# Editing an antibody Fv against ThiS

The target is the thiamine biosynthesis protein ThiS from Clostridia.

Target sequence: MIINGTEMIFENGITITTLLTHLNLSSEKVVIEVNYEIIPKENYENHKLYKADIIEVVSFVGGG

Starting Fv, numbered sequentially along each chain: VH: DVQLVESGGGLVQPGGSLRLSCTVSGISVSGYLFTWVRQAPGKGLEYIGYITLLGITYYADSVKGRFTISKDTSKNTVYLQMNSLRAEDTAVYYCARASKEVRTPDLWGQGTLVTVSS VL: DIQMTQSPSTLSASVGDRVTITCQSSQNVFSETYLSWYQQKPGKAPKLLIYWASSLQSGVPSRFSGSGSGTEFTLTISSLQPDDFATYYCAGLFYGNLYTFGQGTKLEIK

Predicted structure:
């Protein structure tokens, strides 16, 4: 899958929540786009990701 | 009925700047990925760059640092700001939308001509 | 540096002919199949024909087909019609969010 322009290899069917854990990112501090669609945070635990997905993750930091 | 209409093309001198607009109707610019593609007279198609739903931008090496893609959701418009223009930037400039189903540019505007000449 | 090379650059054919255009890239396209084919007529914007190597865009005649994966792709027109004389481009997505077009293939009436 492409994540922020970089190829990363994960198991097919990994959830957004599990992906964010692997990336060391808090779900409360990100916005995620999968295949040209913004995914609501309430769907992160159930939204499965696959090798053909194009993913953009934008994190925001309250303090730096 | 979805339409993309490019505007702002014209004659500009080398080293100059120009802003192109892609005015969108029938869909919201916030809901889709938008691409700029150019075509020099008698030549092939060249990707310039694109802007994602989250506002993240990617550019071809030939325009990095000189061109900027942005969007204004209140005007439902995508922009291409072109700085430090060169003769090789002379082209018809197209904007295009990519749907989430197809994930490649599947709807194109008519194009606007930019001529960079002394 | 990513190179996308189409063959042939110009093709002369008659109505009813089967024509084949190839696209070869110096690197694998994203997901092995993130390659599209476009048709362009003079003075017009490109029109999407094929996406993901082999998927036919809605409204495109079934005489158009695409195949291939990785670095080598083919557009086939099974029985050429008068409306098909145009220039054809492949376009691929690569890692690093690099889109690239092939140089084009002009299909002319013989």
């Amino acid at each position: 899958m492409i994540i922020n322009g970089t190829e990363m290899i994960f198991e097919n069917g990994i959830t957004i929540t599990t992906l964010l854990t692997h990336l060391n990112l808090s779900s409360e501090k990100v916005v995620i786009e999968v295949n040209y669609e913004i995914i609501p945070k309430e769907n992160y635990e159930n939204h499965k990701l696959y090798k053909a997905d194009i993913i953009e993750v934008v994190s925001f930091v309250g303090g730096g | 009925d979805v339409q993309l209409v490019e505007s702002g093309g014209g004659l500009v001198q080398p080293g100059g700047s120009l802003r192109l607009s892609c005015t969108v109707s029938g869909i919201s610019v916030s809901g889709y990925l938008f691409t700029w593609v150019r075509q020099a007279p008698g030549k092939g198609l060249e990707y310039i760059g694109y802007i994602t739903l989250l506002g993240i931008t990617y550019y071809a090496d030939s325009v990095k640092g000189r061109f900027t893609i942005s969007k204004d959701t209140s005007k439902n418009t995508v922009y291409l700001q072109m700085n430090s223009l060169r003769a090789e930037d002379t082209a018809v400039y197209y904007c295009a939308r990519a749907s989430k189903e197809v994930r490649t540019p599947d709807l194109w505007g008519q194009g606007t001509l930019v001529t960079v000449s002394s | 540096d990513i190179q996308m090379t189409q063959s042939p650059s110009t093709l002369s054919a008659s109505v009813g002919d089967r024509v084949t255009i190839t696209c070869q890239s110096s690197q694998n396209v994203f997901s092995e199949t993130y390659l599209s084919w476009y048709q362009q007529k003079p003075g017009k914007a490109p029109k999407l024909l094929i996406y993901w190597a082999s998927s036919l865009q809605s409204g495109v005649p079934s005489r158009f087909s695409g195949s291939g994966s990785g670095t080598e792709f083919t557009l086939t027109i099974s029985s050429l019609q008068p409306d098909d004389f145009a220039t054809y481009y492949c376009a691929g997505l690569f890692y690093g969010n690099l889109y690239t077009f092939g140089q084009g293939t002009k299909l002319e009436i013989k």

All structures and outcomes here came from computation rather than experiment, so real binding may differ.

## CDR-L3 and CDR-H2 near the target's N-terminus

The first variant, VL Y95V in CDR-L3, was predicted to bind better than the starting design and became the reference. The tyrosine had packed against target I2 and E7 and hydrogen-bonded to E7, whereas valine kept only the E7 packing. Elsewhere, VL N97 gained a hydrogen bond to target E56, and VH R103 lost one to target N35. The smaller side chain may have let the loop settle more comfortably.

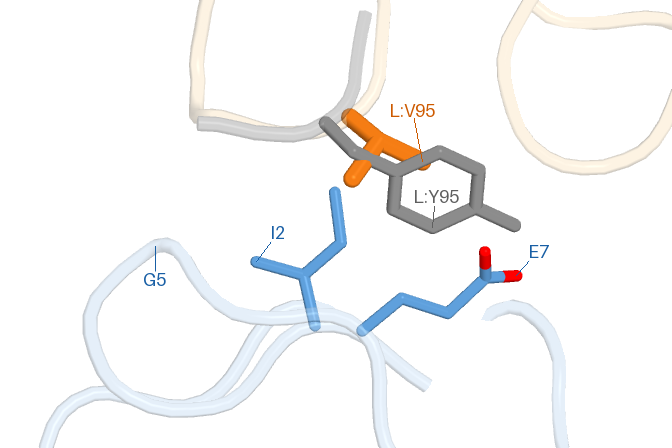
VL Y95V near target I2, G5 and E7, with the old side chain gray, the new one orange and target residues blue. These views use one predicted model apiece and draw its polar contacts as dashes; the discussion ignores those that don't recur across predictions.

VH Y58E with VH S99R was computed to be strongly unfavorable, and the complex could no longer be placed reliably. Y58, in CDR-H2, had hydrogen-bonded to the target's G5 backbone and E56, while S99, in CDR-H3, only grazed target Y36. A glutamate beside target E56 would plausibly be repelled, although the bulky arginine could also have contributed.

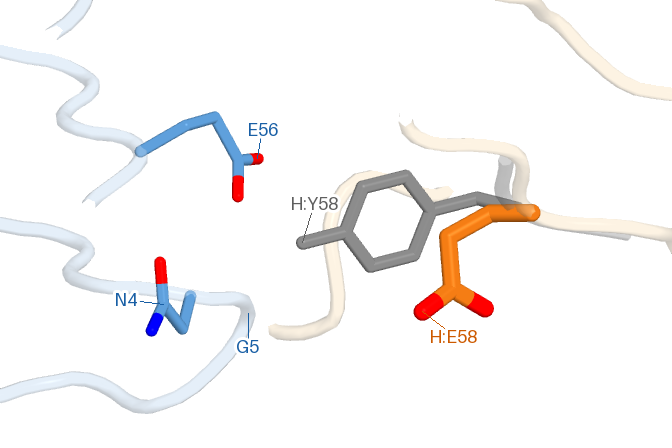
VH Y58E with target N4, G5 and E56.

## The VH loops around target Y36

VH L33V, in CDR-H1, outperformed the reference in silico and was carried forward. Both side chains packed against Y36 in the target's N35–I38 loop, and the hydrogen bond from VH R103 to target N35 returned. The shorter valine perhaps left the aromatic ring more room while preserving a hydrophobic contact.

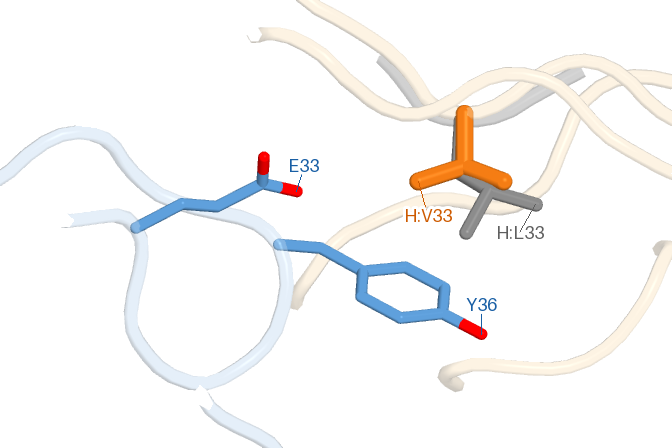
VH L33V beside target E33 and Y36.

With VH R103S in CDR-H3, predicted affinity was far lower, and no dependable pose emerged. The arginine had hydrogen-bonded to target N35 and lain against both N35 and Y36. Serine is probably too short to do either job, and it also gives up a positive charge near an acidic surface.

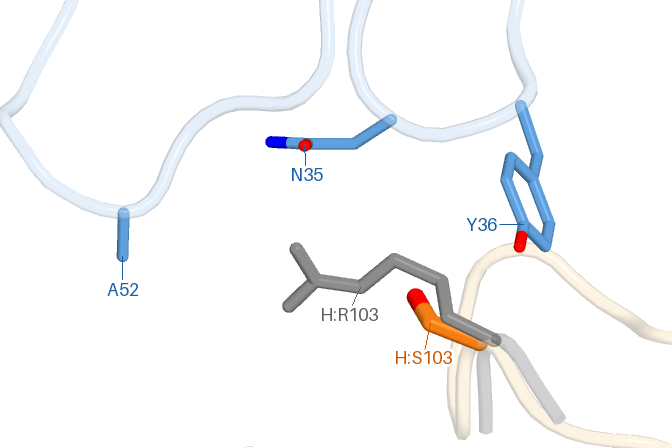
VH R103S with target N35, Y36 and A52.

VH G31Q left predicted binding about the same and was not kept. Glycine and glutamine alike only brushed target Y36, suggesting that this CDR-H1 position lay too far out for the added side chain to matter.

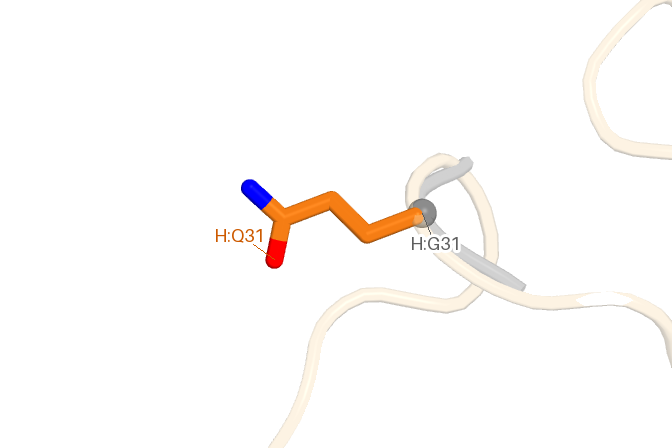
VH G31Q, with no target residue close enough to be drawn.

## CDR-H2 and CDR-L3 along the target's strands

Pairing VH L53I with VL Y99R was computed to be roughly neutral, so the reference stood. In CDR-H2, isoleucine retained the backbone hydrogen bond to target E33 and the packing against target E33, Y36 and I38. It lost touch with target E37, however, and neighboring VH T52 lost its bond to E33. In CDR-L3, arginine took over the tyrosine's hydrogen bond to target Y36. Both edits may have been tolerated, or their effects may have canceled.

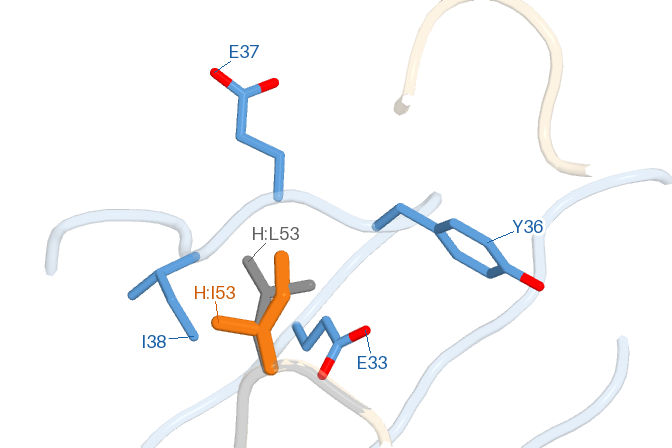
VH L53I among target E33, Y36, E37 and I38.

The variant carrying VH T52S and VL L93F was more likely to bind, by the model, and became the reference. Serine kept the hydrogen bond to target E33 but gave up threonine's packing against target E56. Phenylalanine, like the leucine before it, rested on target I54, and VL V95 gained contact with target I2. The broader ring may have covered that hydrophobic patch better, but neither edit was tried alone.

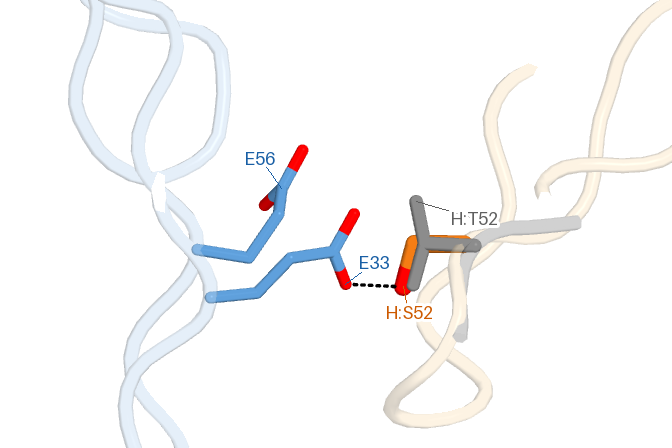
VH T52S with target E33 and E56.

VH I56V made no appreciable difference in silico and was set aside. Isoleucine had reached target E56 and V58, while valine, one carbon shorter, reached only E56. That particular contact with V58 apparently added little.

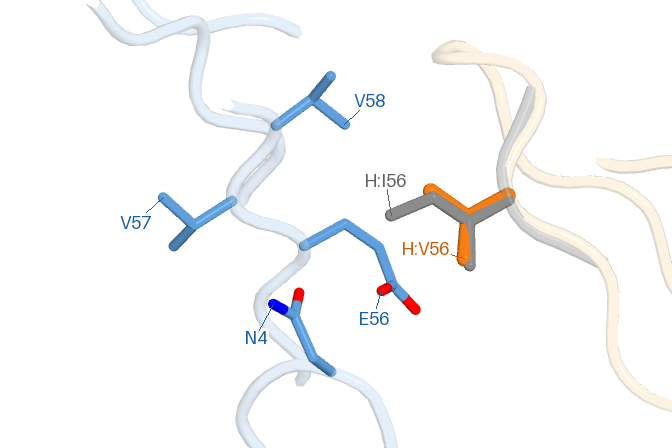
VH I56V beside target N4, E56, V57 and V58.

Together, VH L53E and VH K100Y were predicted to bind far worse, leaving no trustworthy pose. L53 had nestled among target E33, Y36, E37 and I38, and K100, in CDR-H3, had formed a salt bridge with E37. The pair removed that bridge and brought a carboxylate close to two target glutamates, either of which could have been costly.

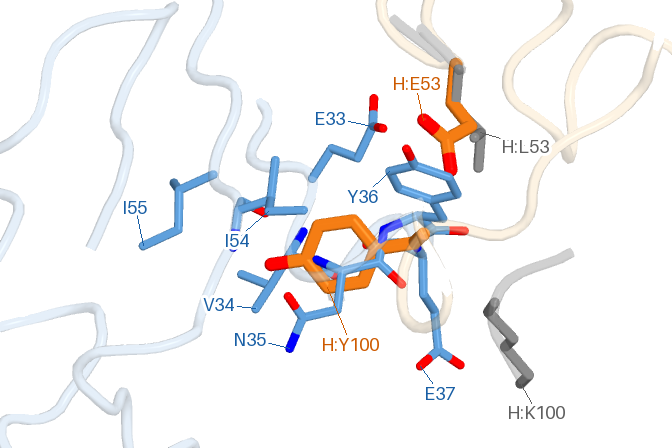
VH L53E and K100Y laid onto the reference pose, near target E33, N35, Y36 and E37.

VH I56G combined with VH R103N underperformed by a wide margin in silico. Glycine scarcely met target E56 and missed V58. Asparagine still packed on target Y36 but lost both the hydrogen bond and the packing to N35. Elsewhere, VH S52 picked up target E56 and VL F30 let go of target D53. Given the earlier R103S result, losing the arginine was a likely cause, though glycine may have added to the damage.

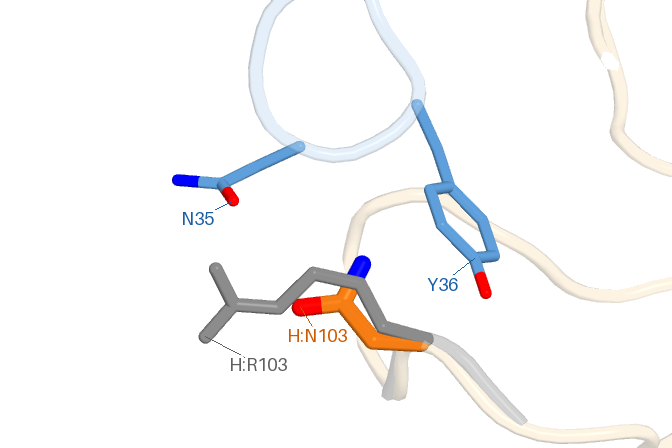
VH R103N with target N35 and Y36.

Predicted affinity was much lower for VH L54N with VL G96L, and the binding pose became uncertain. L54 had packed against target V31, I32, E33, I38, E56 and V58, a largely hydrophobic site that should suit a polar amide poorly. G96 had made a backbone-to-backbone hydrogen bond with target G5, a close approach that leucine might obstruct. The two effects could not be separated.

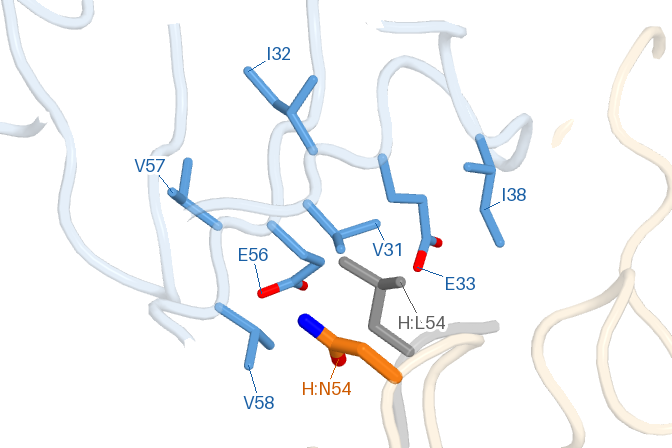
VH L54N laid onto the reference pose, among target V31, I32, E33, I38, E56 and V58.

## CDR-H1 and the contacts flanking target Y36

VH V33L, which restored the starting residue, was computed to be unfavorable. Leucine still packed on target Y36, but VH L53 lost target E37, VL F30 lost target M1, and VL Y34 lost a hydrogen bond to the target's A52 backbone. As in the first comparison at this position, the longer side chain seemed to disturb the fit of other residues.

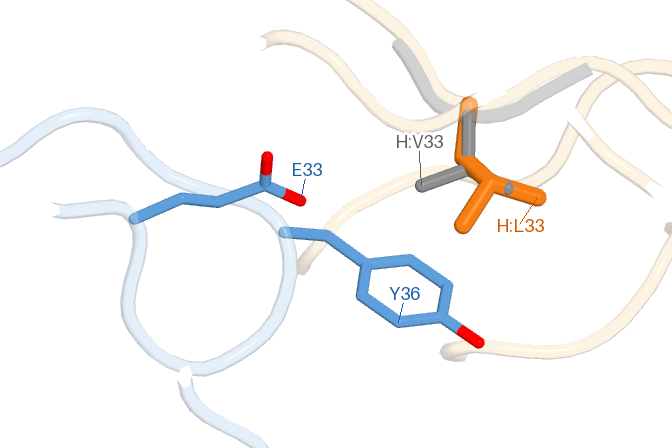
VH V33L beside target E33 and Y36.

VH L54W with VL F93D was far less likely to bind, by the model, and gave no reliable pose. Tryptophan may have been too large for the site leucine filled between target V31, I38 and V58. Aspartate, meanwhile, put a charge where phenylalanine had covered target I54. Either edit could account for the result.

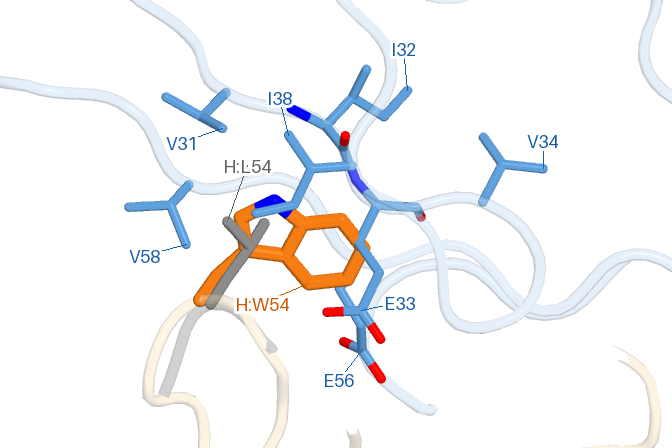
VH L54W laid onto the reference pose, among target V31, I32, E33, I38, E56 and V58.

## VL around target I54 and Y36

The combination of VL Y34S and VL F93N was predicted to bind worse. Y34, in CDR-L1, had hydrogen-bonded to the target's A52 backbone and packed on I54, whereas serine made no lasting contact. Asparagine at VL 93 only skimmed target I54. Removing both rings at once probably left that hydrophobic residue poorly covered.

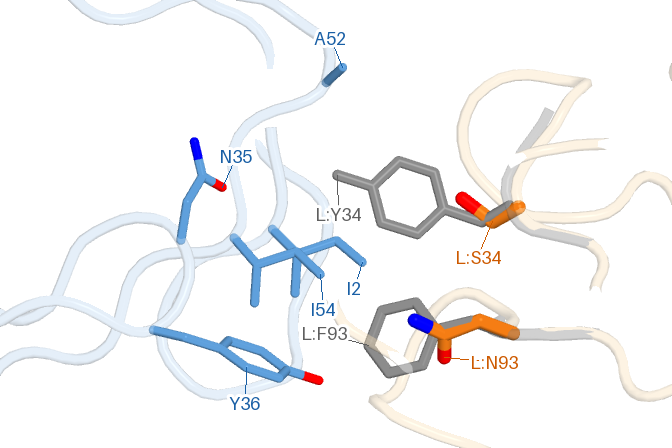
VL Y34S and F93N around target I2, N35, Y36, A52 and I54.

VH G55D with VL Y34A was computed to be favorable, and both edits entered the reference. Neither new side chain held a steady target contact, so the tyrosine's interactions with target A52 and I54 were gone. Instead, VH R103 gained a hydrogen bond to the A52 backbone, and VH S52 packed on target E56. VL F30 lost target D53, and VL Y99 lost its bond to target Y36.

Removing the tyrosine may have opened a path for the arginine, although an indirect effect of the CDR-H2 aspartate could not be excluded. VL Y34 was thus dispensable in this setting, which pointed tentatively to F93N as the trouble in the previous variant.

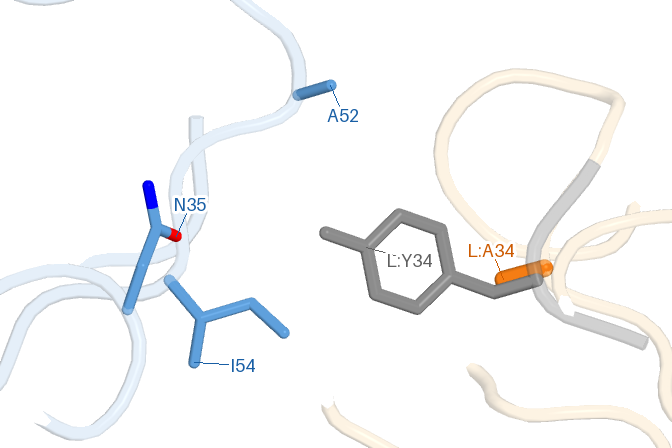
VL Y34A with target N35, A52 and I54.

Predicted affinity was lower with VL Y99D. By then the tyrosine touched target Y36 only lightly, and aspartate made no steady contact, so lost contacts explained little. Since arginine had been accommodated here in a paired variant, negative charge near an acidic target may have been the problem.

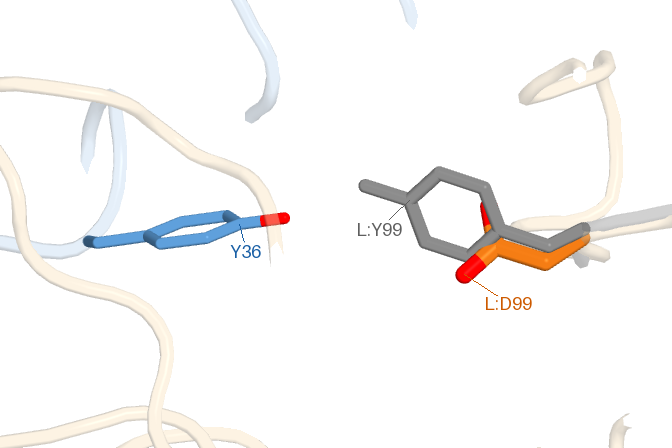
VL Y99D near target Y36.

## VL against the target's first strands

VL V95I performed about as well as the reference in silico and was not adopted. Both residues packed against target I2, T6 and E7, so the extra carbon found no new partner. A compact, branched side chain appeared sufficient.

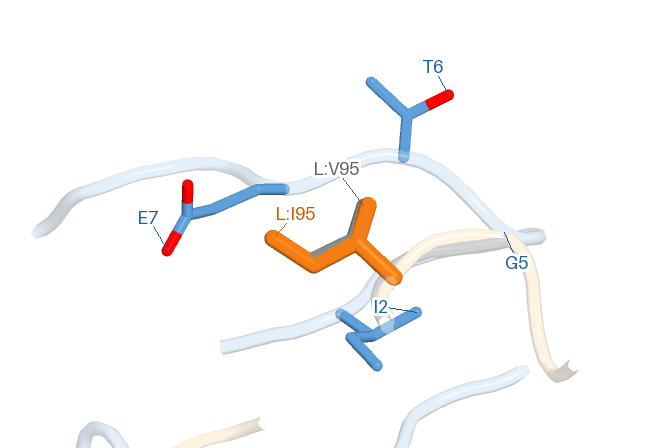
VL V95I against target I2, G5, T6 and E7.

VH L53Y together with VL F30Y was predicted to bind much worse, and its pose could not be assigned with confidence. A tyrosine at VH 53 may have crowded the space among target E33, Y36, E37 and I38. In CDR-L1, F30 had packed against target M1, I2, A52 and I54, where an added hydroxyl might be buried without a partner. Which edit mattered more remained unresolved.

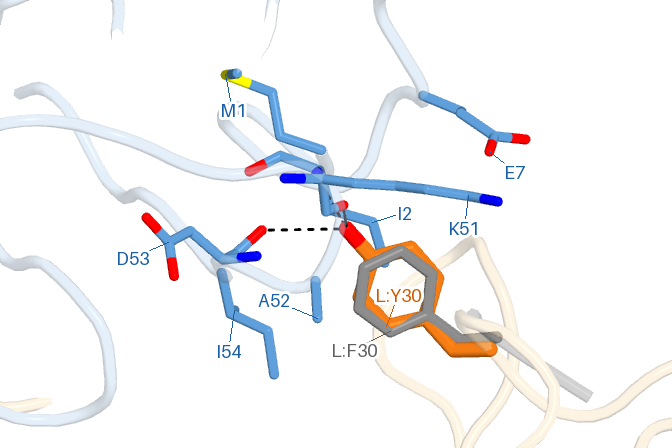
VL F30Y among target M1, I2, A52 and I54.

## What ThiS wants from a binder

The best design carried VH L33V, T52S and G55D with VL Y34A, L93F and Y95V. It was predicted to bind far better than the starting Fv, with a confidently modelled interface.

Final sequence: VH: DVQLVESGGGLVQPGGSLRLSCTVSGISVSGYVFTWVRQAPGKGLEYIGYISLLDITYYADSVKGRFTISKDTSKNTVYLQMNSLRAEDTAVYYCARASKEVRTPDLWGQGTLVTVSS VL: DIQMTQSPSTLSASVGDRVTITCQSSQNVFSETALSWYQQKPGKAPKLLIYWASSLQSGVPSRFSGSGSGTEFTLTISSLQPDDFATYYCAGFFVGNLYTFGQGTKLEIK

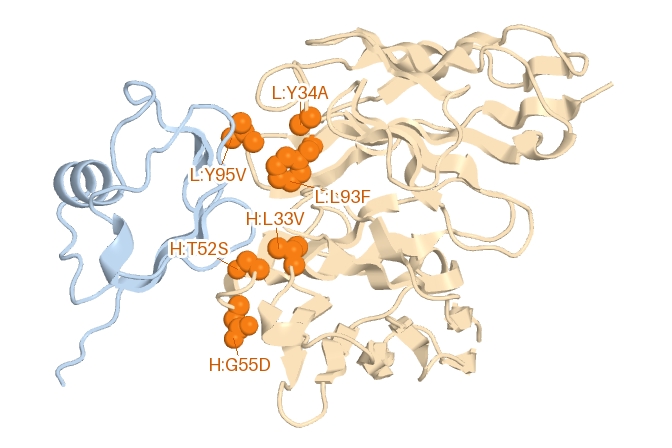
The final complex, with the target pale blue, the binder pale orange and side chains that differ from the start shown as orange spheres.

Around target N35 and Y36, the predictions favor the long reach of arginine at VH 103 and valine over leucine at VH 33. Along the strands, they favor medium aliphatic residues in CDR-H2: leucine or perhaps isoleucine at VH 53, leucine at VH 54, and isoleucine or valine at VH 56. The target's glutamates were met by hydrogen-bond donors and a positive charge, with VH S52 at E33, VH Y58 and VL N97 at E56, and VH K100 at E37.

Over the target's I2 and I54, the predictions favor hydrophobic cover from VL F30 and F93, with valine or isoleucine at VL 95. The best design also kept VL G96 against the target's G5 backbone and had a small residue at VL 34.

The predictions argue against shortening VH R103 or placing aspartate at VL 99. With less certainty, because the evidence came from paired edits, they also discourage acidic residues facing the target's glutamates, polar residues on its hydrophobic patches, and large aromatics at VH 53 and 54.